User: The target is ComA operon protein 2 from Gracilibacillus, or possibly one domain of it.

Its sequence is MSDHTLMDALQMTVKQQTKELIIVEMPISGSVKQPMGYLHGGGATVALAETAASIGGLQHVDPIFQNIVGIEINCNHLQAKKDGTITAQATPIHIGKKTMVWNINIVDENNQLIAISRCTLGIVDKKKH

The starting minibinder is MTKKEFLKELGKEMPKHQGKLVKIFAGGSEDDEDDINLKLVDVDVDVDKKNRNVTIKYIWEEV

This is the structural model for those sequences.
């Protein structure tokens, strides 16, 4: 994992990576805590959800000919979390010809739902060489 | 919160990565080889603090 990736910067770890389920874990530490001492539906939570959805989307394309791009992500923060770990659980809702839609549940170490997210990805052709 | 405020808050926690965080977060493919015919030209961030909701839309342009 390079020191230039968002996953490295936020200490994200992929725990499961299949076509039907992506699990990505992230600690609530100094890099993601807000001044008020809790995690909310801001940048770090959305970044985790987007990462999980993107990994999932890549499982459904032919990497020789296709790539994915982000189109839209929505996130609702349901509970505050001050410390511990959050885990994204991404599952596909729709795998289409030009778009994908993923559901992402974000839970804490006690399996309590912290946030929910929906991510729309575009499927695009790679440049020919 | 505006797109600028959002990216500023994220960058406060990881200052050595601030410039790359803007590009990486704004488009998931920023770390991949640039092998598609699209360019990310903007990121539209809508924060509804009252309802604890964030929506991010990625704006792409053909190259």
């Amino acid at each position: 994992m390079s020191d230039h990736t968002l996953m490295d910067a936020l200490q994200m770890t992929v725990k499961q990576q299949t076509k039907e389920l992506i699990i990505v874990e992230m600690p609530i530490s100094g890099s993601v805590k807000q001044p008020m001492g809790y995690l909310h539906g801001g940048g770090a939570t959305v970044a985790l959800a987007e990462t999980a959805a993107s990994i999932g989307g890549l499982q459904h394309v032919d990497p020789i000919f296709q790539n994915i791009v982000g189109i839209e992500i929505n996130c609702n923060h349901l509970q505050a979390k001050k410390d511990g770990t959050i885990t994204a659980q991404a599952t596909p809702i729709h795998i289409g010809k030009k778009t994908m839609v993923w559901n992402i549940n974000i839970v804490d170490e006690n399996n309590q739902l912290i946030a929910i997210s929906r991510c729309t990805l575009g499927i695009v052709d790679k440049k020919k060489h | 919160m505006t797109k600028k405020e959002f990216l500023k808050e994220l960058g406060k926690e990881m200052p050595k990565h601030q410039g790359k965080l803007v590009k990486i977060f704004a488009g998931g493919s920023e770390d991949d080889e640039d092998d598609i015919n699209l360019k990310l030209v903007d990121v539209d961030v809508d924060v509804d603090k009252k309802n604890r909701n964030v929506t991010i839309k990625y704006i792409w342009e053909e190259v």

Where does it sit?

Advisor: Along an exposed target strand, roughly Val69 to His77, and against neighbouring helices. The binder's second strand pairs with that edge through backbone hydrogen bonds, with its first helix nearby. Every structure and outcome here is computed, and none is measured.

User: Are the binder replacements Glu13 to Phe and Ile56 to Tyr together predicted to strengthen or weaken binding?

Advisor: Neither; predicted binding stays about the same. The pose shifts, and position 13, previously without steady contact, meets the target's Ser31 to Gln34, His40 and Ala44. Tyr56 keeps isoleucine's contacts with target Ile73, adding Val46 and a hydrogen bond to Gly42's backbone. The extra contacts bring no evident advantage, so the parent sequence stays.

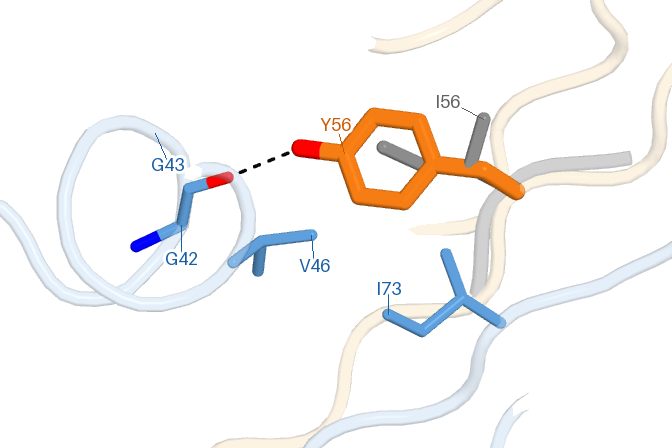
Ile56 to Tyr near Gly42, Val46 and Ile73, with the old side chain gray, the new one orange and target residues blue. Throughout, dashed lines are the polar contacts of just the one model drawn; the description keeps to bonds found in a majority of the models.

User: Does Arg52 to Lys gain or lose affinity?

Advisor: Neither; predicted affinity is conserved. In a shifted pose, this strand residue still pairs with and rests against target His77, but loses its hydrogen bond to Leu78's backbone. That bond seems dispensable.

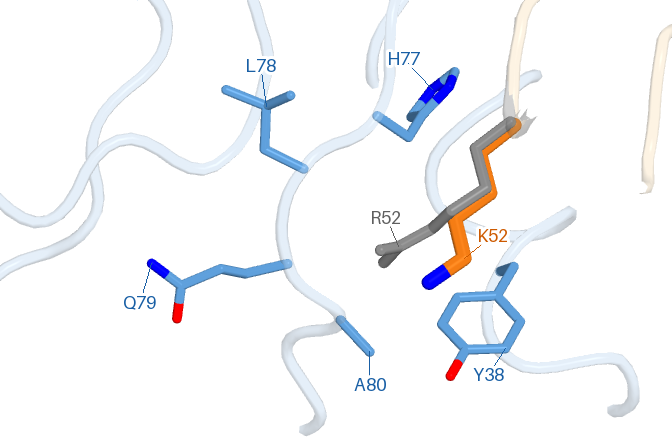
Arg52 to Lys beside the target's His77 and Leu78.

User: True or false: Glu9 to Leu with Phe25 to Tyr changes binding very little.

Advisor: True, as modelled. Neither helix position had a steady partner. The binder shifts, setting Leu9 against target Tyr38 and Tyr25 against Val46 and Ala47, without a net benefit.

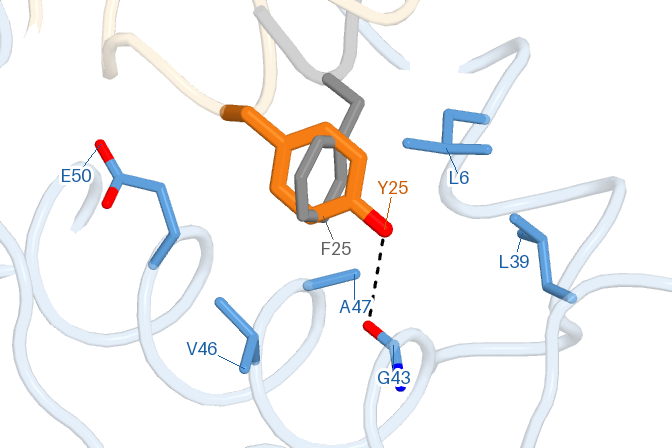
Phe25 to Tyr near the target's Val46 and Ala47.

User: With Glu13 to Pro, would the binder hold on more firmly?

Advisor: No, about as firmly as before, by prediction. The pose moves, but neither residue steadily touches the target. Proline often disrupts helices, yet no penalty shows here.

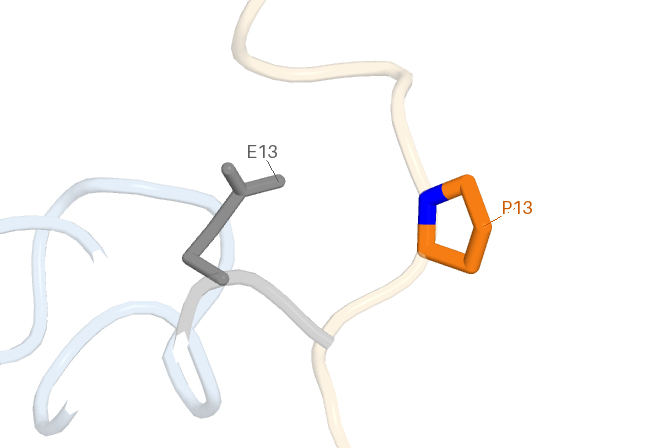
Glu13 to Pro, with the old binder laid onto the new pose and no target residue close enough to draw.

User: Is binding diminished by Lys20 to Arg?

Advisor: No, predicted binding is essentially unchanged. Lysine had no lasting contact. With the binder repositioned, arginine touches target His4 and Leu6 and hydrogen-bonds to His4's backbone, perhaps too peripherally to matter.

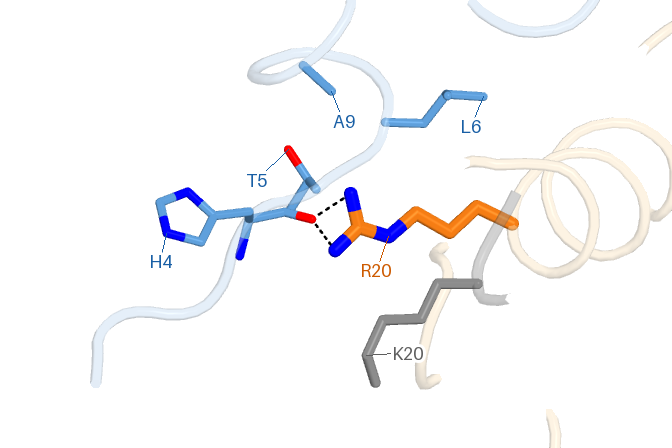
Lys20 to Arg near the target's His4 and Leu6.

User: Should Glu13 to Ala strengthen or weaken binding?

Advisor: Neither is predicted. The pose changes again, and alanine meets target Pro35 where glutamate had no steady partner. Such different residues faring alike suggests that position 13 contributes little in this parent sequence.

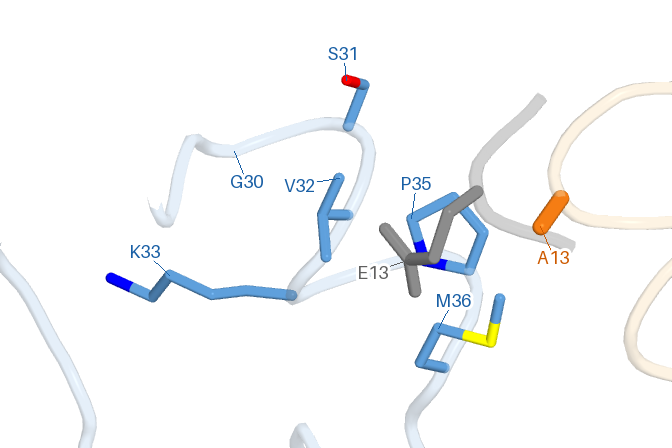
Glu13 to Ala near the target's Pro35 and Met36.

User: Does the mutant combining Pro15 to Ala and Trp60 to Tyr gain or lose affinity?

Advisor: It gains predicted affinity and becomes the parent sequence. Position 15 has no steady target contact either way, but alanine may regularize the helix. On the strand, Tyr60 retains tryptophan's packing on target Val69 and hydrogen bond to Gly70's backbone, and now also lies against Gly70. The pose shifts, bringing binder Met14 onto target Val46, Ala47 and Glu50, while binder Asn53 loses its bond to Cys75's backbone. Neither replacement can be credited alone.

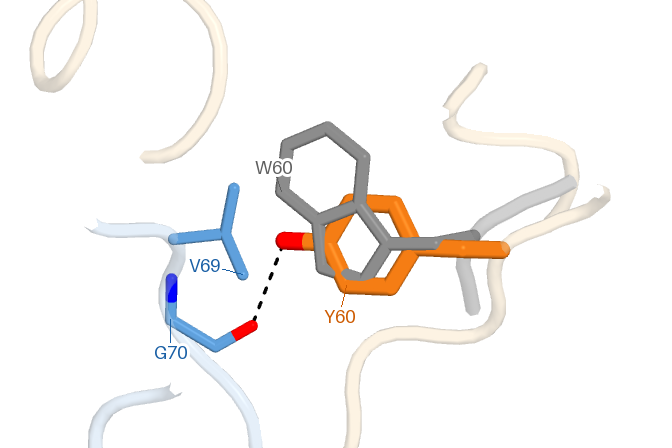
Trp60 to Tyr beside the target's Val69 and Gly70.

User: True or false: Phe6 to Ile makes little difference.

Advisor: True, in the predictions. This helix position trades target Met36 for Tyr38 and Leu39. Binder Leu10 picks up target Leu6 and Ala47, while binder Met14 leaves Val46. The hydrophobic exchanges may simply cancel.

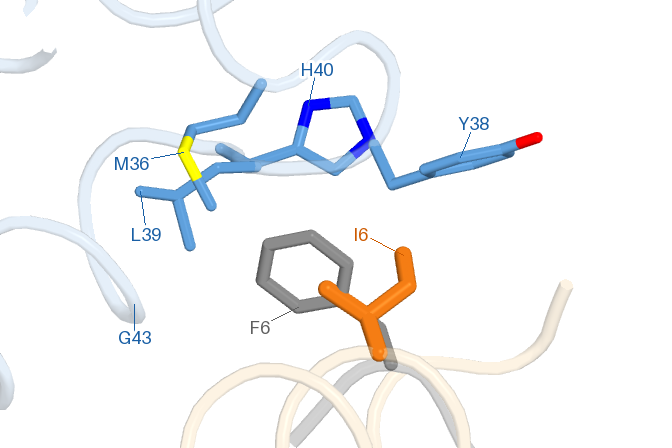
Phe6 to Ile near the target's Met36, Tyr38 and Leu39.

User: Would Asn37 to Arg give a firmer hold?

Advisor: No, the expected hold is similar. Both loop residues lean on target Lys127, which offers arginine no opposite charge. Binder Phe6 also slips off target Met36.

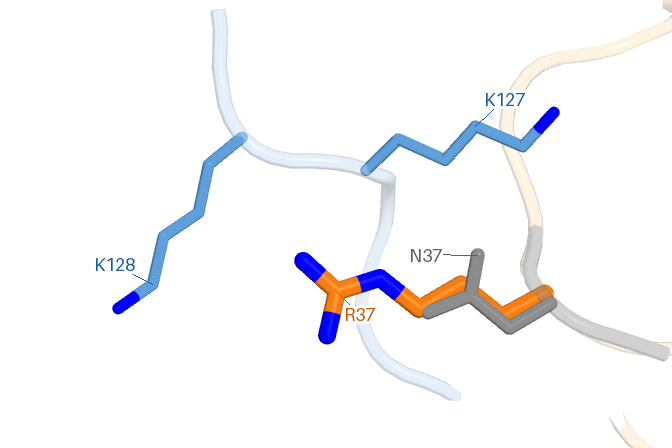
Asn37 to Arg beside the target's Lys127 and Lys128.

User: Do Asp35 to Tyr and Lys57 to Pro together diminish binding?

Advisor: Yes, predicted binding falls sharply, and no reliable pose emerges. In the parent sequence, the loop's Asp35 makes a backbone hydrogen bond with target Lys127, and Lys57 rests on target Glu72. Proline lacks a backbone NH and could distort the pairing strand, though Tyr35 may share the blame.

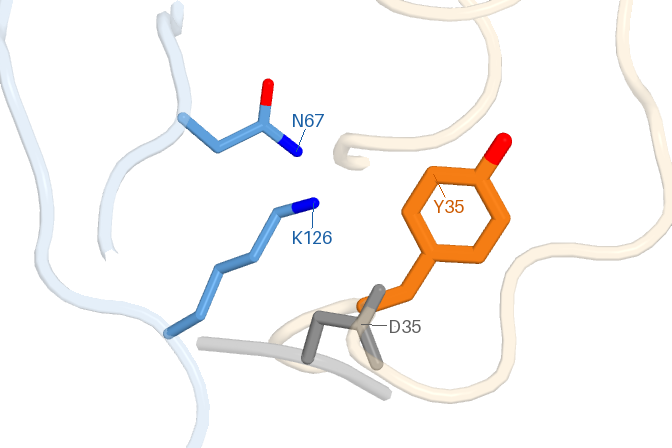
Asp35 to Tyr near the target's Asn67 and Lys126.

User: Is Asn51 to Gln predicted to strengthen or weaken binding?

Advisor: Neither; it stays about level. Both amides only graze target Asn76 from a loop, so the added length finds nothing new.

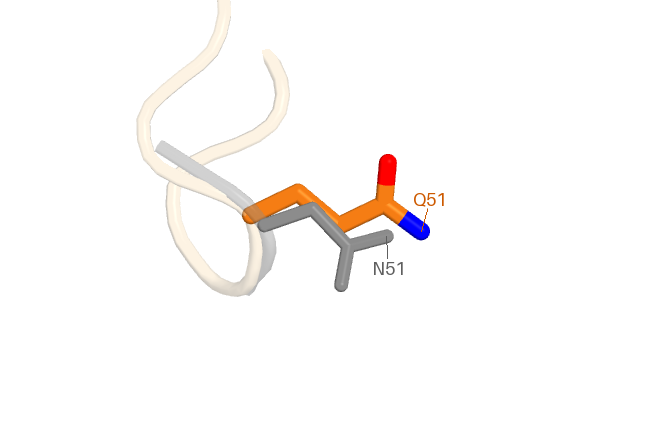
Asn51 to Gln, with no target residue near enough to draw.

User: Does Asp34 to Pro with Tyr60 to Trp gain or lose affinity?

Advisor: Neither; computed affinity holds. Loop position 34 loses its backbone hydrogen bond to target Lys127. Trp60 gives up the packing on target Gly70 but keeps the hydrogen bond and the Val69 contact. This hints that either aromatic serves and that Ala15 mattered earlier, although Pro34 clouds the comparison.

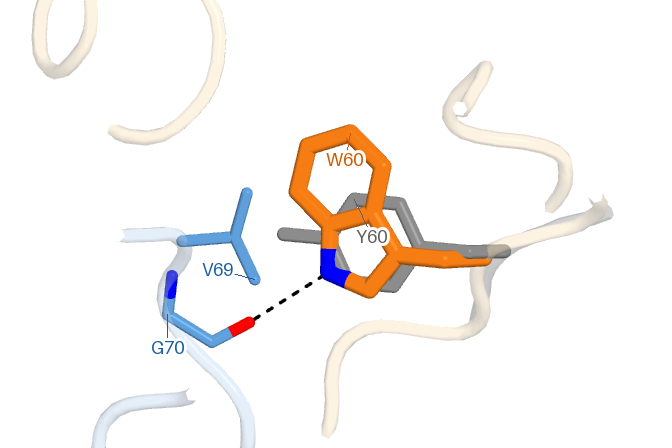
Tyr60 to Trp beside the target's Val69 and Gly70.

User: True or false: Arg52 to Ile changes binding very little.

Advisor: False; predicted binding deteriorates greatly, leaving no trustworthy pose. Arginine engaged target His77 and Leu78. Since lysine was tolerated earlier, this end of the strand may need a long, flexible or positive side chain, which short, branched isoleucine cannot supply.

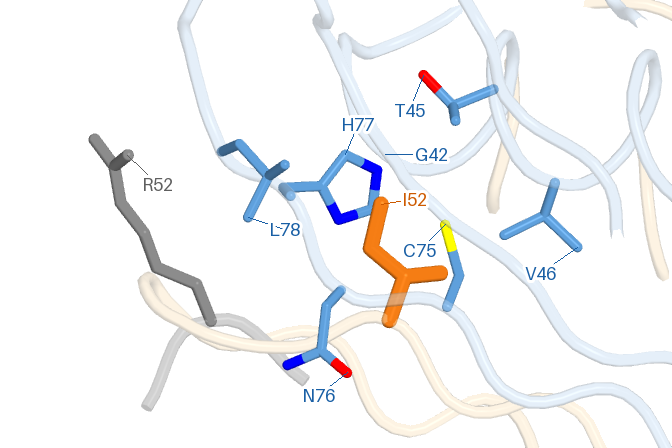
Arg52 to Ile, laid onto the earlier design's pose, near the target's Cys75, His77 and Leu78.

User: Would Val22 to Phe hold the target more firmly?

Advisor: Yes, more firmly by prediction, and this mutant becomes the parent sequence. From the helix, valine only brushed target Leu58, Asn67 and Lys126. Phenylalanine packs against all three and Pro63, probably filling space that valine left open. Binder Gln18 swaps a hydrogen bond to target Gly70 for contact with Ile68. Binder Asp35 settles against target Lys127 as Asp34 loses its bond there.

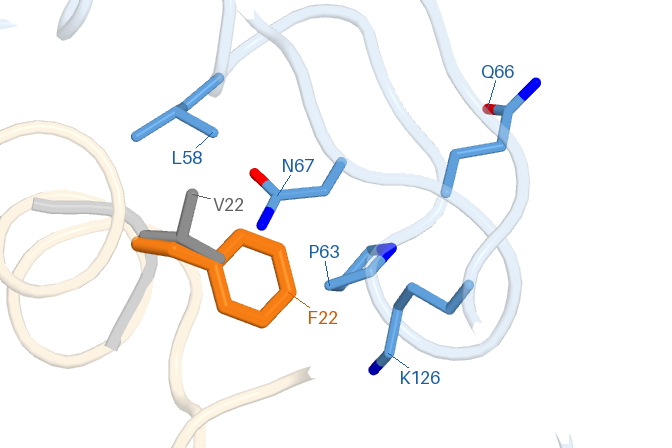
Val22 to Phe among the target's Leu58, Pro63, Asn67 and Lys126.

User: Is binding diminished by His17 to Gln?

Advisor: No, it is predicted to be enhanced, and the replacement joins the parent sequence. Histidine simply lay against target Leu6. Glutamine keeps that contact and hydrogen-bonds to target Thr51 and the backbones of Leu6 and Met7, so its flexible amide plausibly anchors the helix better. Binder Glu13 also reaches Leu6, while binder Leu38 leaves target Val69.

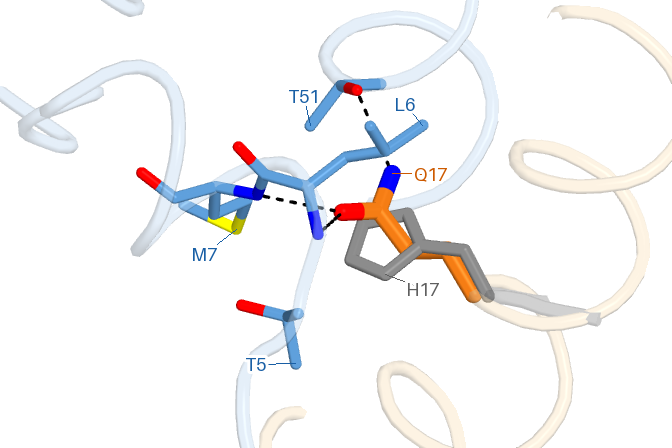
His17 to Gln near the target's Leu6, Met7 and Thr51.

User: Should Phe25 to Tyr, on its own, strengthen or weaken binding?

Advisor: Neither; the prediction barely moves. In this parent sequence, Phe25 sits against the target's Met7, Val14, Gln17 and Ile55. Tyrosine does the same, and its hydroxyl finds no steady partner.

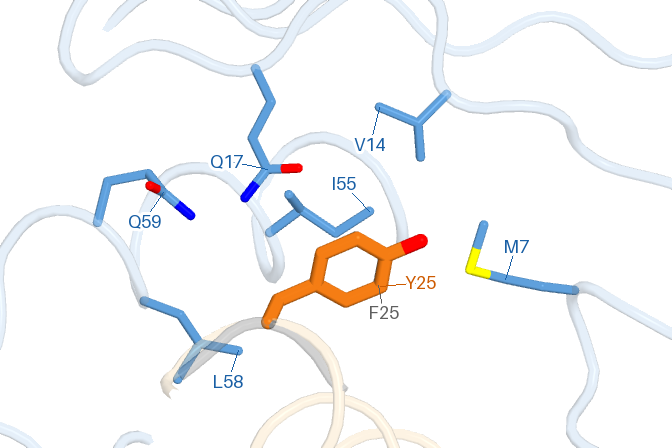
Phe25 to Tyr near the target's Met7, Val14, Gln17 and Ile55.

User: Does Phe25 to Tyr with Lys49 to Glu gain or lose affinity?

Advisor: Neither; modelled affinity is conserved. Loop position 49 makes no steady contact with either charge. Tyr25 loses target Met7 but adds a backbone hydrogen bond to Gln59. Binder Leu10 and Asp35 gain target Ala47 and His129 respectively, while binder Phe22 and Arg52 lose Lys126 and Leu78. The parent sequence stays.

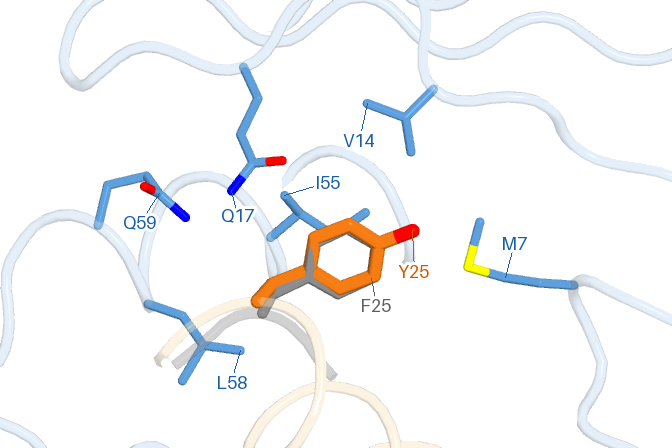
Phe25 to Tyr near the target's Met7, Ile55 and Gln59.

User: Which design is best overall?

Advisor: The one carrying Pro15 to Ala, His17 to Gln, Val22 to Phe and Trp60 to Tyr. Its predicted binding is far better than the start's, with a confidently modelled interface.

Its sequence is MTKKEFLKELGKEMAKQQGKLFKIFAGGSEDDEDDINLKLVDVDVDVDKKNRNVTIKYIYEEV

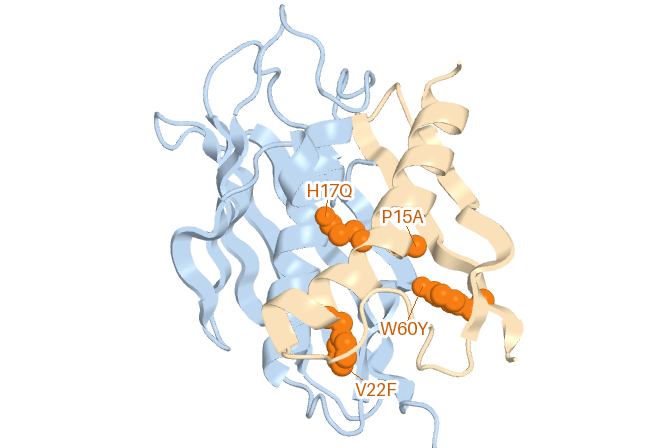
The final complex, with the target pale blue, the binder pale orange and side chains that differ from the start as orange spheres.

User: What does this target want from a binder?

Advisor: The predictions favor an intact strand from binder position 52 to 60, paired along the target's edge. It carries Arg or Lys at 52 by target His77, polar Asn53 and Thr55 by Asn74, Tyr58 bonding to Glu50, and an aromatic at 60 over Val69.

On the binder's helix, they favor Met14 against target Val46 and Ala47, a hydrogen-bonding Gln17 by Thr51, a large hydrophobic ring at 22 by Leu58 and Pro63, and Phe or Tyr at 25 by Ile55.

They argue against isoleucine at binder position 52 and against combining Tyr35 with Pro57. Proline at 15 is suspect too, while the replacements tried at 13, 20, 37 and 51 offer little.